Tuning an antibody Fv against a DUF4265 protein from Alteromonas

This site asks a binder to handle mixed chemistry: acidic and basic side chains lie among hydrophobic ones, mostly on loops, and polar groups that get buried need partners to replace their water. The target was a DUF4265 domain-containing protein from Alteromonas, and the binder an antibody Fv. All structures and binding effects here were predicted by a model, not measured.

Target sequence: MDLYIGKGIDSLLFGITENEAQKLLGSPDKSYFTDSGCKRIQYNELEIELSFEPDSDNRLGWLEVHNKEAKLFGSSLIGLSEKTAVELLSSMLNSKPKYDDFGGFTSINYEDEWLELQVQFGIVKCINFGVLFRENGAPSWPRT

Starting Fv: VH: EVQLQESGAELMKPGASVKISCKATGYTFKNSWTEWIKQRPGHSLEWIGEILTSLNIAYYNEKVKGKVTFTADASSNTAYMQLSSLTSEDSAVYYCARLDDDDEYWGQGTTLTVSS VL: DIELTQSPATLSVTPGDSVSLSCRASQSVSKYLHWYQQKSHESPRLLIKYATQSVSGIPSRFSGSGSGTDFTLSINSVETEDFGVYFCQQSTQLPYTFGGGTKLDIK

Predicted complex (target, then binder):
Amino acid sequence: MDLYIGKGIDSLLFGITENEAQKLLGSPDKSYFTDSGCKRIQYNELEIELSFEPDSDNRLGWLEVHNKEAKLFGSSLIGLSEKTAVELLSSMLNSKPKYDDFGGFTSINYEDEWLELQVQFGIVKCINFGVLFRENGAPSWPRT
Amino acid sequence: EVQLQESGAELMKPGASVKISCKATGYTFKNSWTEWIKQRPGHSLEWIGEILTSLNIAYYNEKVKGKVTFTADASSNTAYMQLSSLTSEDSAVYYCARLDDDDEYWGQGTTLTVSS
Amino acid sequence: DIELTQSPATLSVTPGDSVSLSCRASQSVSKYLHWYQQKSHESPRLLIKYATQSVSGIPSRFSGSGSGTDFTLSINSVETEDFGVYFCQQSTQLPYTFGGGTKLDIK
Repeated sequence: MDLYIGKGIDSLLFGITENEAQKLLGSPDKSYFTDSGCKRIQYNELEIELSFEPDSDNRLGWLEVHNKEAKLFGSSLIGLSEKTAVELLSSMLNSKPKYDDFGGFTSINYEDEWLELQVQFGIVKCINFGVLFRENGAPSWPRT
Repeated sequence: EVQLQESGAELMKPGASVKISCKATGYTFKNSWTEWIKQRPGHSLEWIGEILTSLNIAYYNEKVKGKVTFTADASSNTAYMQLSSLTSEDSAVYYCARLDDDDEYWGQGTTLTVSS
Repeated sequence: DIELTQSPATLSVTPGDSVSLSCRASQSVSKYLHWYQQKSHESPRLLIKYATQSVSGIPSRFSGSGSGTDFTLSINSVETEDFGVYFCQQSTQLPYTFGGGTKLDIK
């Protein structure tokens, strides 16, 4: 399972519809709506959650990844210490992350890349990332 | 409308390095990918990789790992491809392209000839 | 890597004929299959995107069909400017790959 900033996970690309995602992955194990109206669907075996964005015609715009076999830039970051994961990303990215503490976890945000690491007890627990945006605020959908 | 202008034809010796440029003019959007594509005479198109010029994030075809390096200058809207340790197998036309959802744009191609 | 196999390799026709060009993928690419035309000494030009979608500025005699692994580009009543090489390309996953091409030639 390879994660691509701005594109998606392998063949699961930003900009697809929920119906297209279900044709690729099958029926989800759980679905729900967030308070902001995003539809979320979960795949337990893949350990991922997909978010379909109402402001973007209900197209896939955000991915949450808990699968420790997932690779970003060829490296498995889930399960690494916070320090090791940030050091690895600093060799690959030019931006500096922002840290936010939410009590139950620490959020490490690479805002320009639309990439977030969530850390609990000093260990990376998930990788979250989304579609990139143009200057006018419209999504930069990958060619799918 | 976007236009892609590549650098001119190159004649190179084996073992040398070359850097091909692709300048985008016209209205360009942030966070767009520049594709690099190789075509040897009488052969099909071969995807080399792509670079996101805004963030300098590059993805390469595994077949060109160690051969090719992408860079970009966002201020001039120019993407670059460097080929190292040139051999006769590198003799080809090299295209840059922008293959977006809405539109497609191609550079005119850069002919690279590596003398044997 | 997803392999795209195009057939036939060469197709010789007379202007006015209607033709079909085949592209077969080694695994499903869903609708993420695109068709390009390349004339001698020119850059490729997109004809059909997402298997079936028309492209602005492309003559209506070009059409695409298929999904999954089997795709067809159809040219209704071939014109002299249509001679050249046609490539399919998949965009479902990296690396992006092209077919070997079909040369449309004058009989």

Numbering runs sequentially along each chain, without an antibody numbering scheme. Each trial was compared with the parent, meaning the best design up to that point.

Trial 1 combined heavy-chain L99→D with light-chain S30→L. My read of the prediction was a gain in affinity. In CDR-H3, L99 had rested against target R143, whereas D99 only grazed R143 and T144. In CDR-L1, S30 had held no steady contact, but L30 lay against target E20, K23 and L24. Heavy-chain D101 also gained a salt bridge to target R134, and light-chain Y32 a hydrogen bond to target E20. Leucine plausibly suited that helical patch, since even charged side chains offer hydrocarbon stems, but the credit could not be divided. Both substitutions were carried forward.

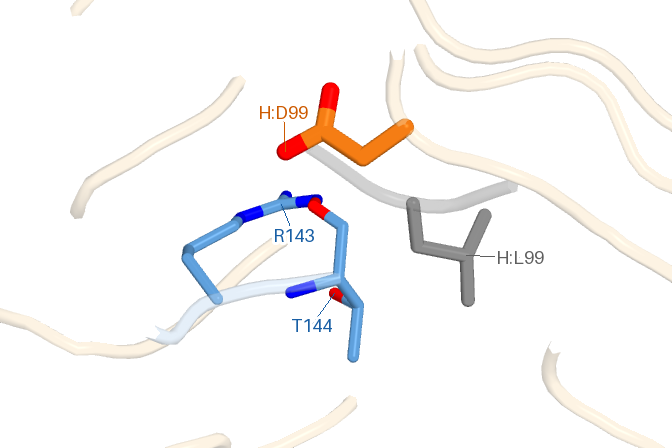
Heavy-chain L99→D by target R143 and T144, with the old side chain gray, the new one orange and target residues blue. Throughout, dashed lines are the polar contacts of just the one model drawn; a bond that most other predictions lack is treated as absent in the text.

Trial 2 made heavy-chain E50→Q and L55→N, both in CDR-H2, and this binder was predicted to be weaker than the parent. E50 had formed a salt bridge with target K7; Q50 still touched the lysine but offered only a neutral hydrogen bond. L55 had leaned on target D112 and E113, and N55 traded that packing for a hydrogen bond to E113. Either the lost charge pair or the lost packing could have been responsible. The parent stayed.

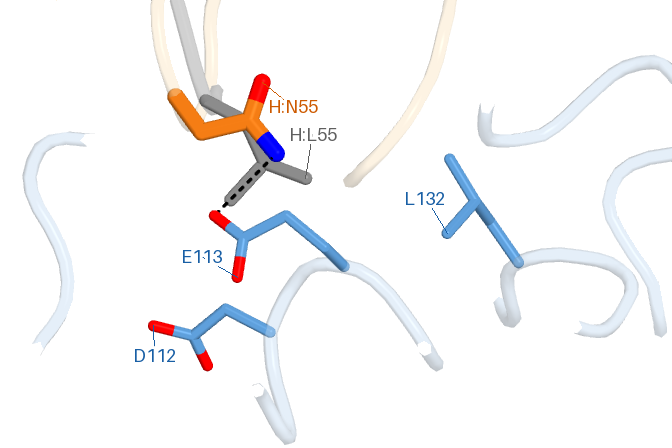
Heavy-chain L55→N with target D112, E113 and L132.

In trial 3, heavy-chain F29→S yielded a binder modelled as equivalent to the parent. This CDR-H1 position touched target R134 as either phenylalanine or serine, suggesting that the contact did not need a ring. Light-chain S91 and Y96 picked up contacts with target T144 to no evident benefit, and F29 was retained.

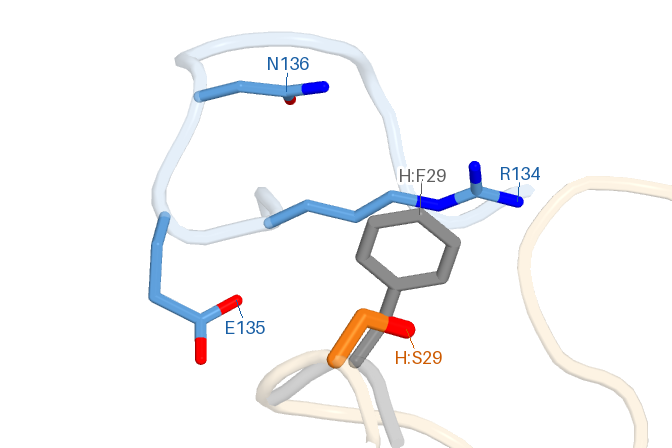
Heavy-chain F29→S near target R134, E135 and N136.

Trial 4 paired heavy-chain F29→Y with light-chain Y96→F, and the computed affinity seemed about the same as the parent's. Y29 sat against target R134 as before. In CDR-L3, removing the hydroxyl of Y96 removed its hydrogen bond to target K7, while F96 settled against target T144. That bond may have been dispensable, or the new packing may have compensated. Neither substitution was kept.

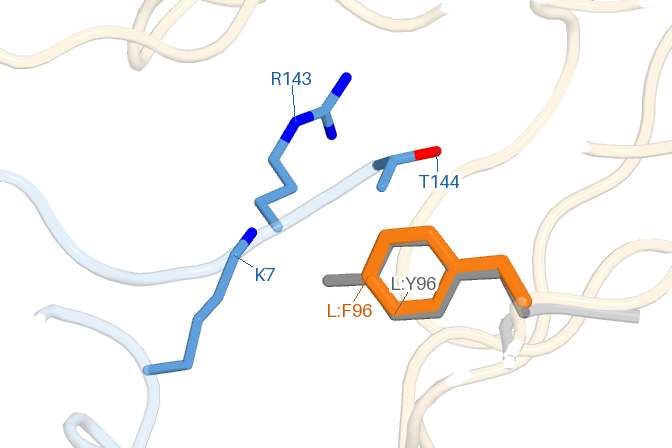
Light-chain Y96→F with target K7, R143 and T144.

Trial 5, light-chain Y50→W, came out level with the parent in predicted binding. Y50, in CDR-L2, had lain against target R143, but tryptophan only brushed it. The bigger ring evidently added no useful surface, and the parent stood.

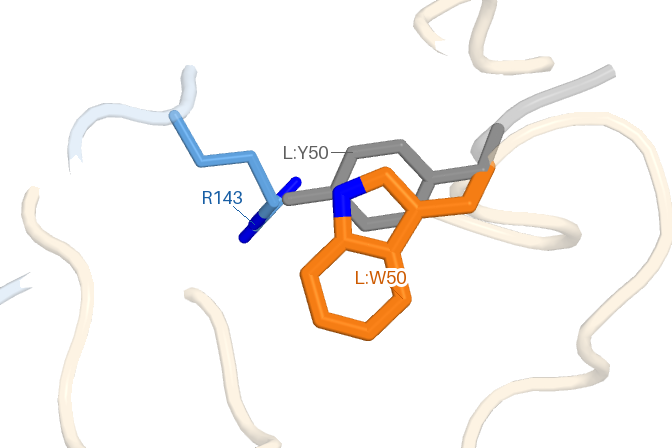
Light-chain Y50→W beside target R143.

Trial 6 tried light-chain L30→V and Y96→F, which the model expected to weaken binding. The shorter valine still met target E20 and L24 but no longer reached K23. F96 again exchanged the bond to target K7 for packing on T144. Because Y96→F had been tolerated in trial 4, I suspected the valine, though it was never tested alone. Both were discarded.

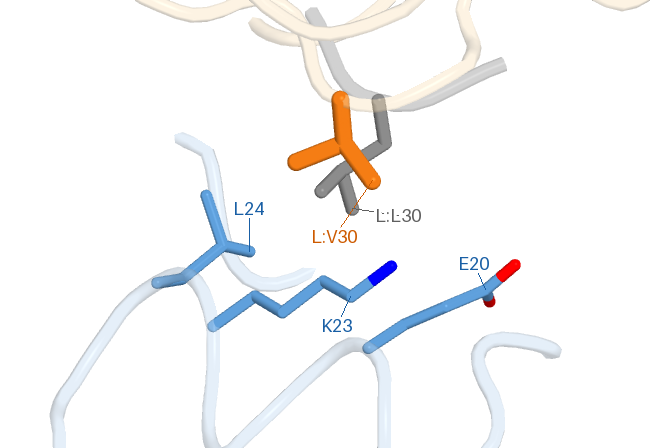
Light-chain L30→V against target E20, K23 and L24.

For trial 7, heavy-chain T28→N and F29→Y, the prediction read as no real difference. Position 28 only skimmed target E135 with either side chain, and Y29 preserved the contact with target R134. This stretch of CDR-H1 looked permissive, and the parent was unchanged.

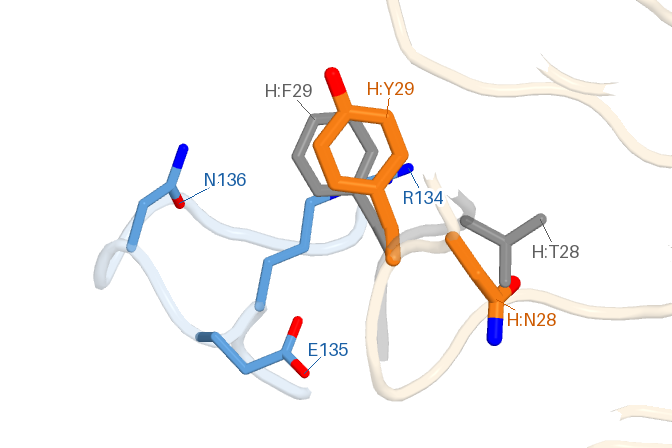
Heavy-chain T28→N and F29→Y near target R134, E135 and N136.

Trial 8 introduced light-chain H34→D, giving a binder predicted to be stronger than the parent. H34, in CDR-L1, had made only glancing contact with target R143 and T144, and D34 had no steady contact at all. Its neighbors gained instead: light-chain Y32 packed against target R143, the backbone of light-chain S91 hydrogen-bonded to that arginine, and light-chain framework K49 bonded to the backbone of target T144. A smaller, acidic residue may have made room for the arginine and improved its electrostatic surroundings, although direct contacts did not establish this. D34 joined the parent.

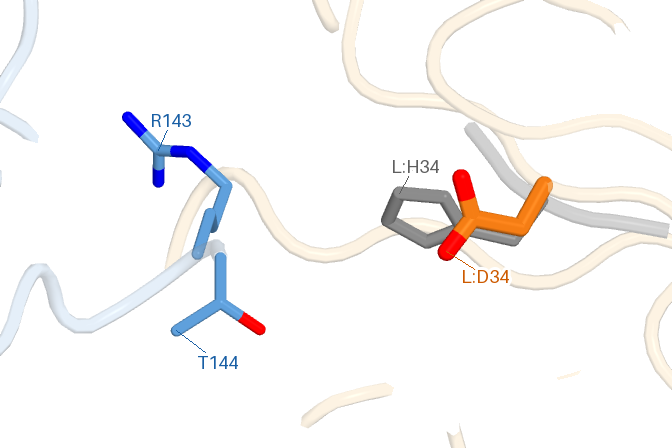
Light-chain H34→D near target R143 and T144.

In trial 9, heavy-chain I57→V with light-chain Y96→I produced a looser binder in the model. I57, in CDR-H2, had nestled against target I5 and L93; valine, a carbon shorter, touched F73 instead. I96 lost the hydrogen bond to target K7 and, unlike phenylalanine earlier, found no replacement contact. Poorer filling at either position could explain the result, which a new bond from light-chain Q93 to target S11 did not rescue. Neither substitution was adopted.

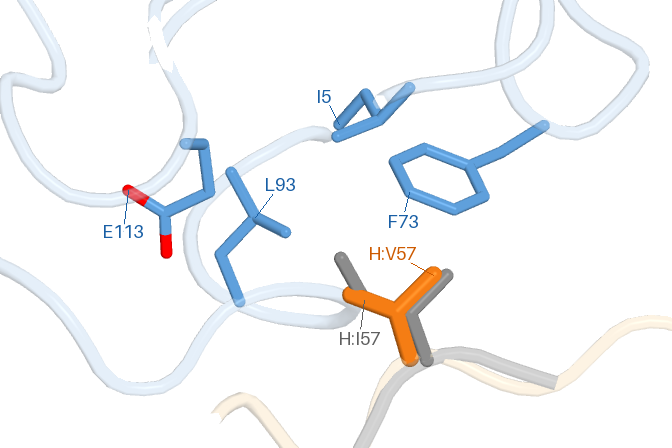
Heavy-chain I57→V with target I5, F73, L93 and E113.

Trial 10 combined heavy-chain E104→R and light-chain Y50→F, and predicted affinity appeared higher than the parent's. E104, in CDR-H3, had lacked a steady contact, while R104 packed against target R143 despite their like charges. F50 gave up tyrosine's hydrogen bond to the R143 backbone but lay against both R143 and T144. Heavy-chain E35 gained a salt bridge to target R143 and heavy-chain D99 a bond to the target T144 backbone, as light-chain Y32 and S91 lost their trial 8 contacts. Arginines can stack when nearby carboxylates offset their charge, which may have happened here. Both substitutions were kept, with their separate contributions unknown.

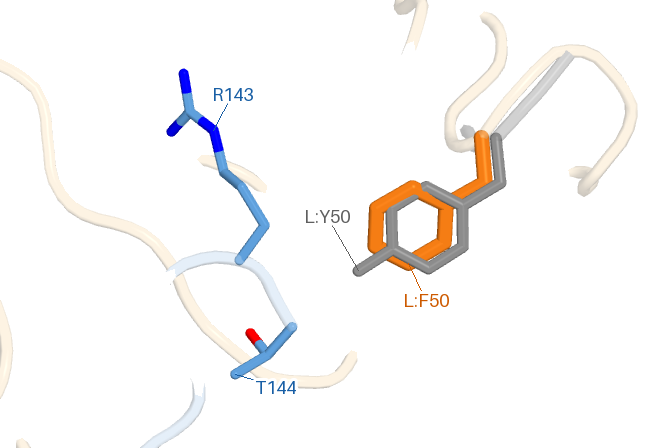
Light-chain Y50→F beside target R143 and T144.

Trial 11, heavy-chain N31→F, was computed to bind worse than the parent. In CDR-H1, N31 had touched target L132 and hydrogen-bonded to the backbone of F133. Phenylalanine packed against both and kept the main-chain bond to target S140, but it could not replace the amide's hydrogen bond. Heavy-chain Y27 and K30 also lost their bonds to target E135, and K30 its packing on R134. I inferred that asparagine helped hold this loop in register. N31 stayed.

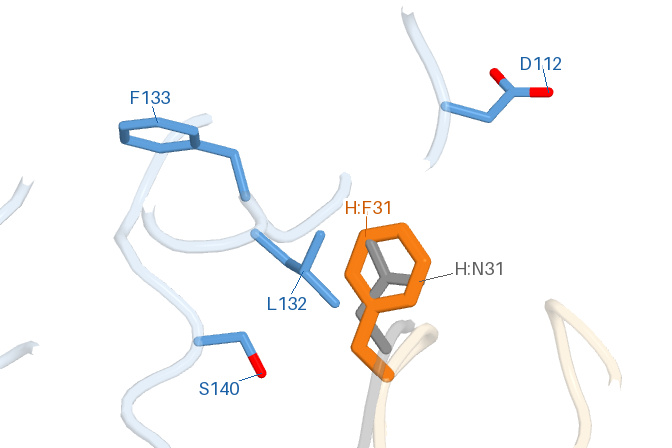
Heavy-chain N31→F among target D112, L132, F133 and S140.

Trial 12 made heavy-chain L52→I and light-chain T92→R, which left expected binding essentially unchanged. I52, in CDR-H2, firmed up a marginal contact with target L132. In CDR-L3, T92 had only grazed target D10, S11 and L13, whereas R92 bonded to the S11 backbone and reached L24. Heavy-chain K30 lost its contact with target R134, but the contacts did not clearly explain why the gains bought nothing. The parent was retained.

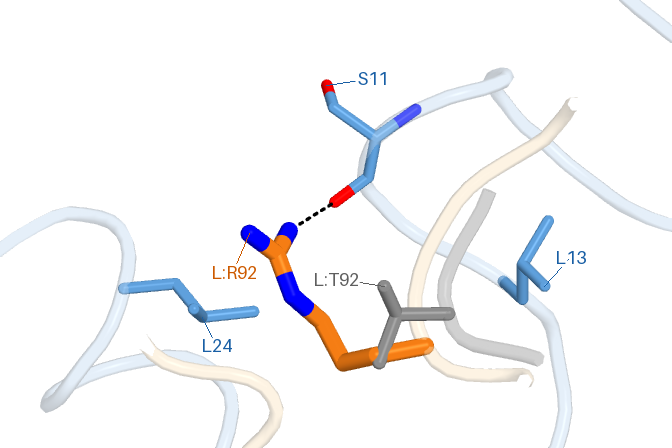
Light-chain T92→R with target S11, L13 and L24.

For trial 13, light-chain L30→F and T92→N, my read of the model was again no real difference. F30 covered target K23 and L24 but not E20, and light-chain Y32 also lost its hold on E20. N92 gained packing and a hydrogen bond to the backbone at target S11. Gains and losses may have cancelled, and neither substitution was carried forward.

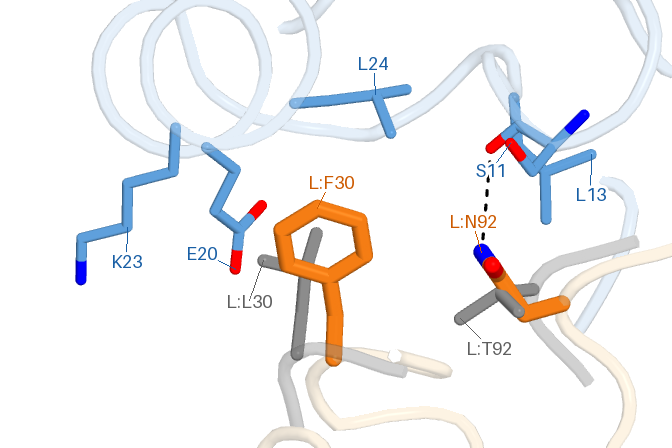
Light-chain L30→F and T92→N with target S11, L13, E20, K23 and L24.

Trial 14, heavy-chain T28→I and L55→I, gave a binder comparable to the parent in the prediction. I28 remained at the fringe of target E135. I55 packed against target D112 and E113 as leucine had, so either isomer seemed to serve, although heavy-chain I57 slipped off target L93. The parent stayed.

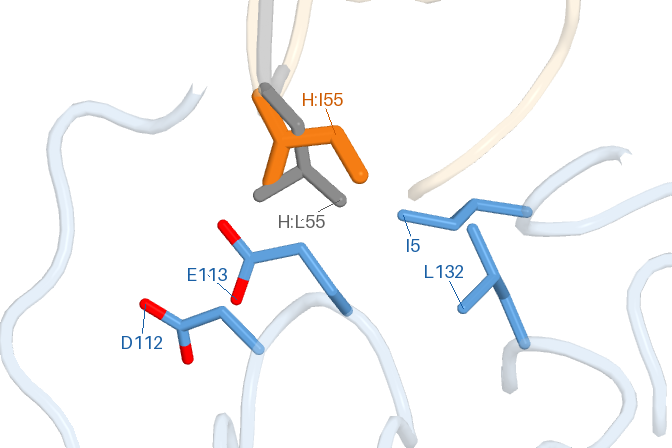
Heavy-chain L55→I near target I5, D112, E113 and L132.

The best design overall came from trial 10 and carried heavy-chain L99→D and E104→R with light-chain S30→L, H34→D and Y50→F. It was predicted to bind far better than the starting Fv, with a confidently modelled interface.

Final Fv: VH: EVQLQESGAELMKPGASVKISCKATGYTFKNSWTEWIKQRPGHSLEWIGEILTSLNIAYYNEKVKGKVTFTADASSNTAYMQLSSLTSEDSAVYYCARDDDDDRYWGQGTTLTVSS VL: DIELTQSPATLSVTPGDSVSLSCRASQSVLKYLDWYQQKSHESPRLLIKFATQSVSGIPSRFSGSGSGTDFTLSINSVETEDFGVYFCQQSTQLPYTFGGGTKLDIK

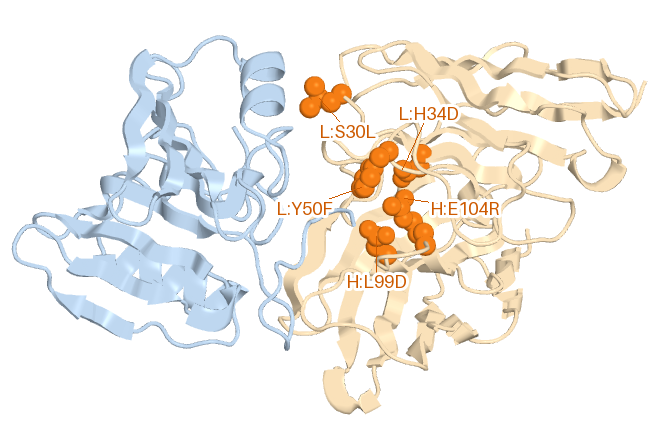
The final complex, with the target pale blue, the binder pale orange and side chains that differ from the start as orange spheres.

The predictions favored enclosing target R143 and T144 in a partly acidic, partly aromatic site. Heavy-chain E35 and D99 supplied polar partners and light-chain D34 helped without steady contact, while light-chain F50 and heavy-chain R104, tested only together, supplied packing. Next door, target R134 paired with heavy-chain D101, and the target F133 backbone favored the small amide of heavy-chain N31.

Elsewhere, the favored design placed an acid at heavy-chain 50 and an aromatic at light-chain 96 by target K7. It used isoleucine at heavy-chain 57 for target I5, F73 and L93, an aliphatic residue at heavy-chain 55 against target D112 and E113, and a side chain at light-chain 30 long enough to reach target K23 as well as L24. Heavy-chain 28 and 29 were forgiving, and extra contacts from light-chain 92 brought no net gain.

The clearest thing to avoid was phenylalanine at heavy-chain 31. On the weaker evidence of paired substitutions, the predictions also discouraged neutralizing heavy-chain E50, making heavy-chain 55 polar, shortening heavy-chain 57 or light-chain 30 to valine, and removing the ring at light-chain 96.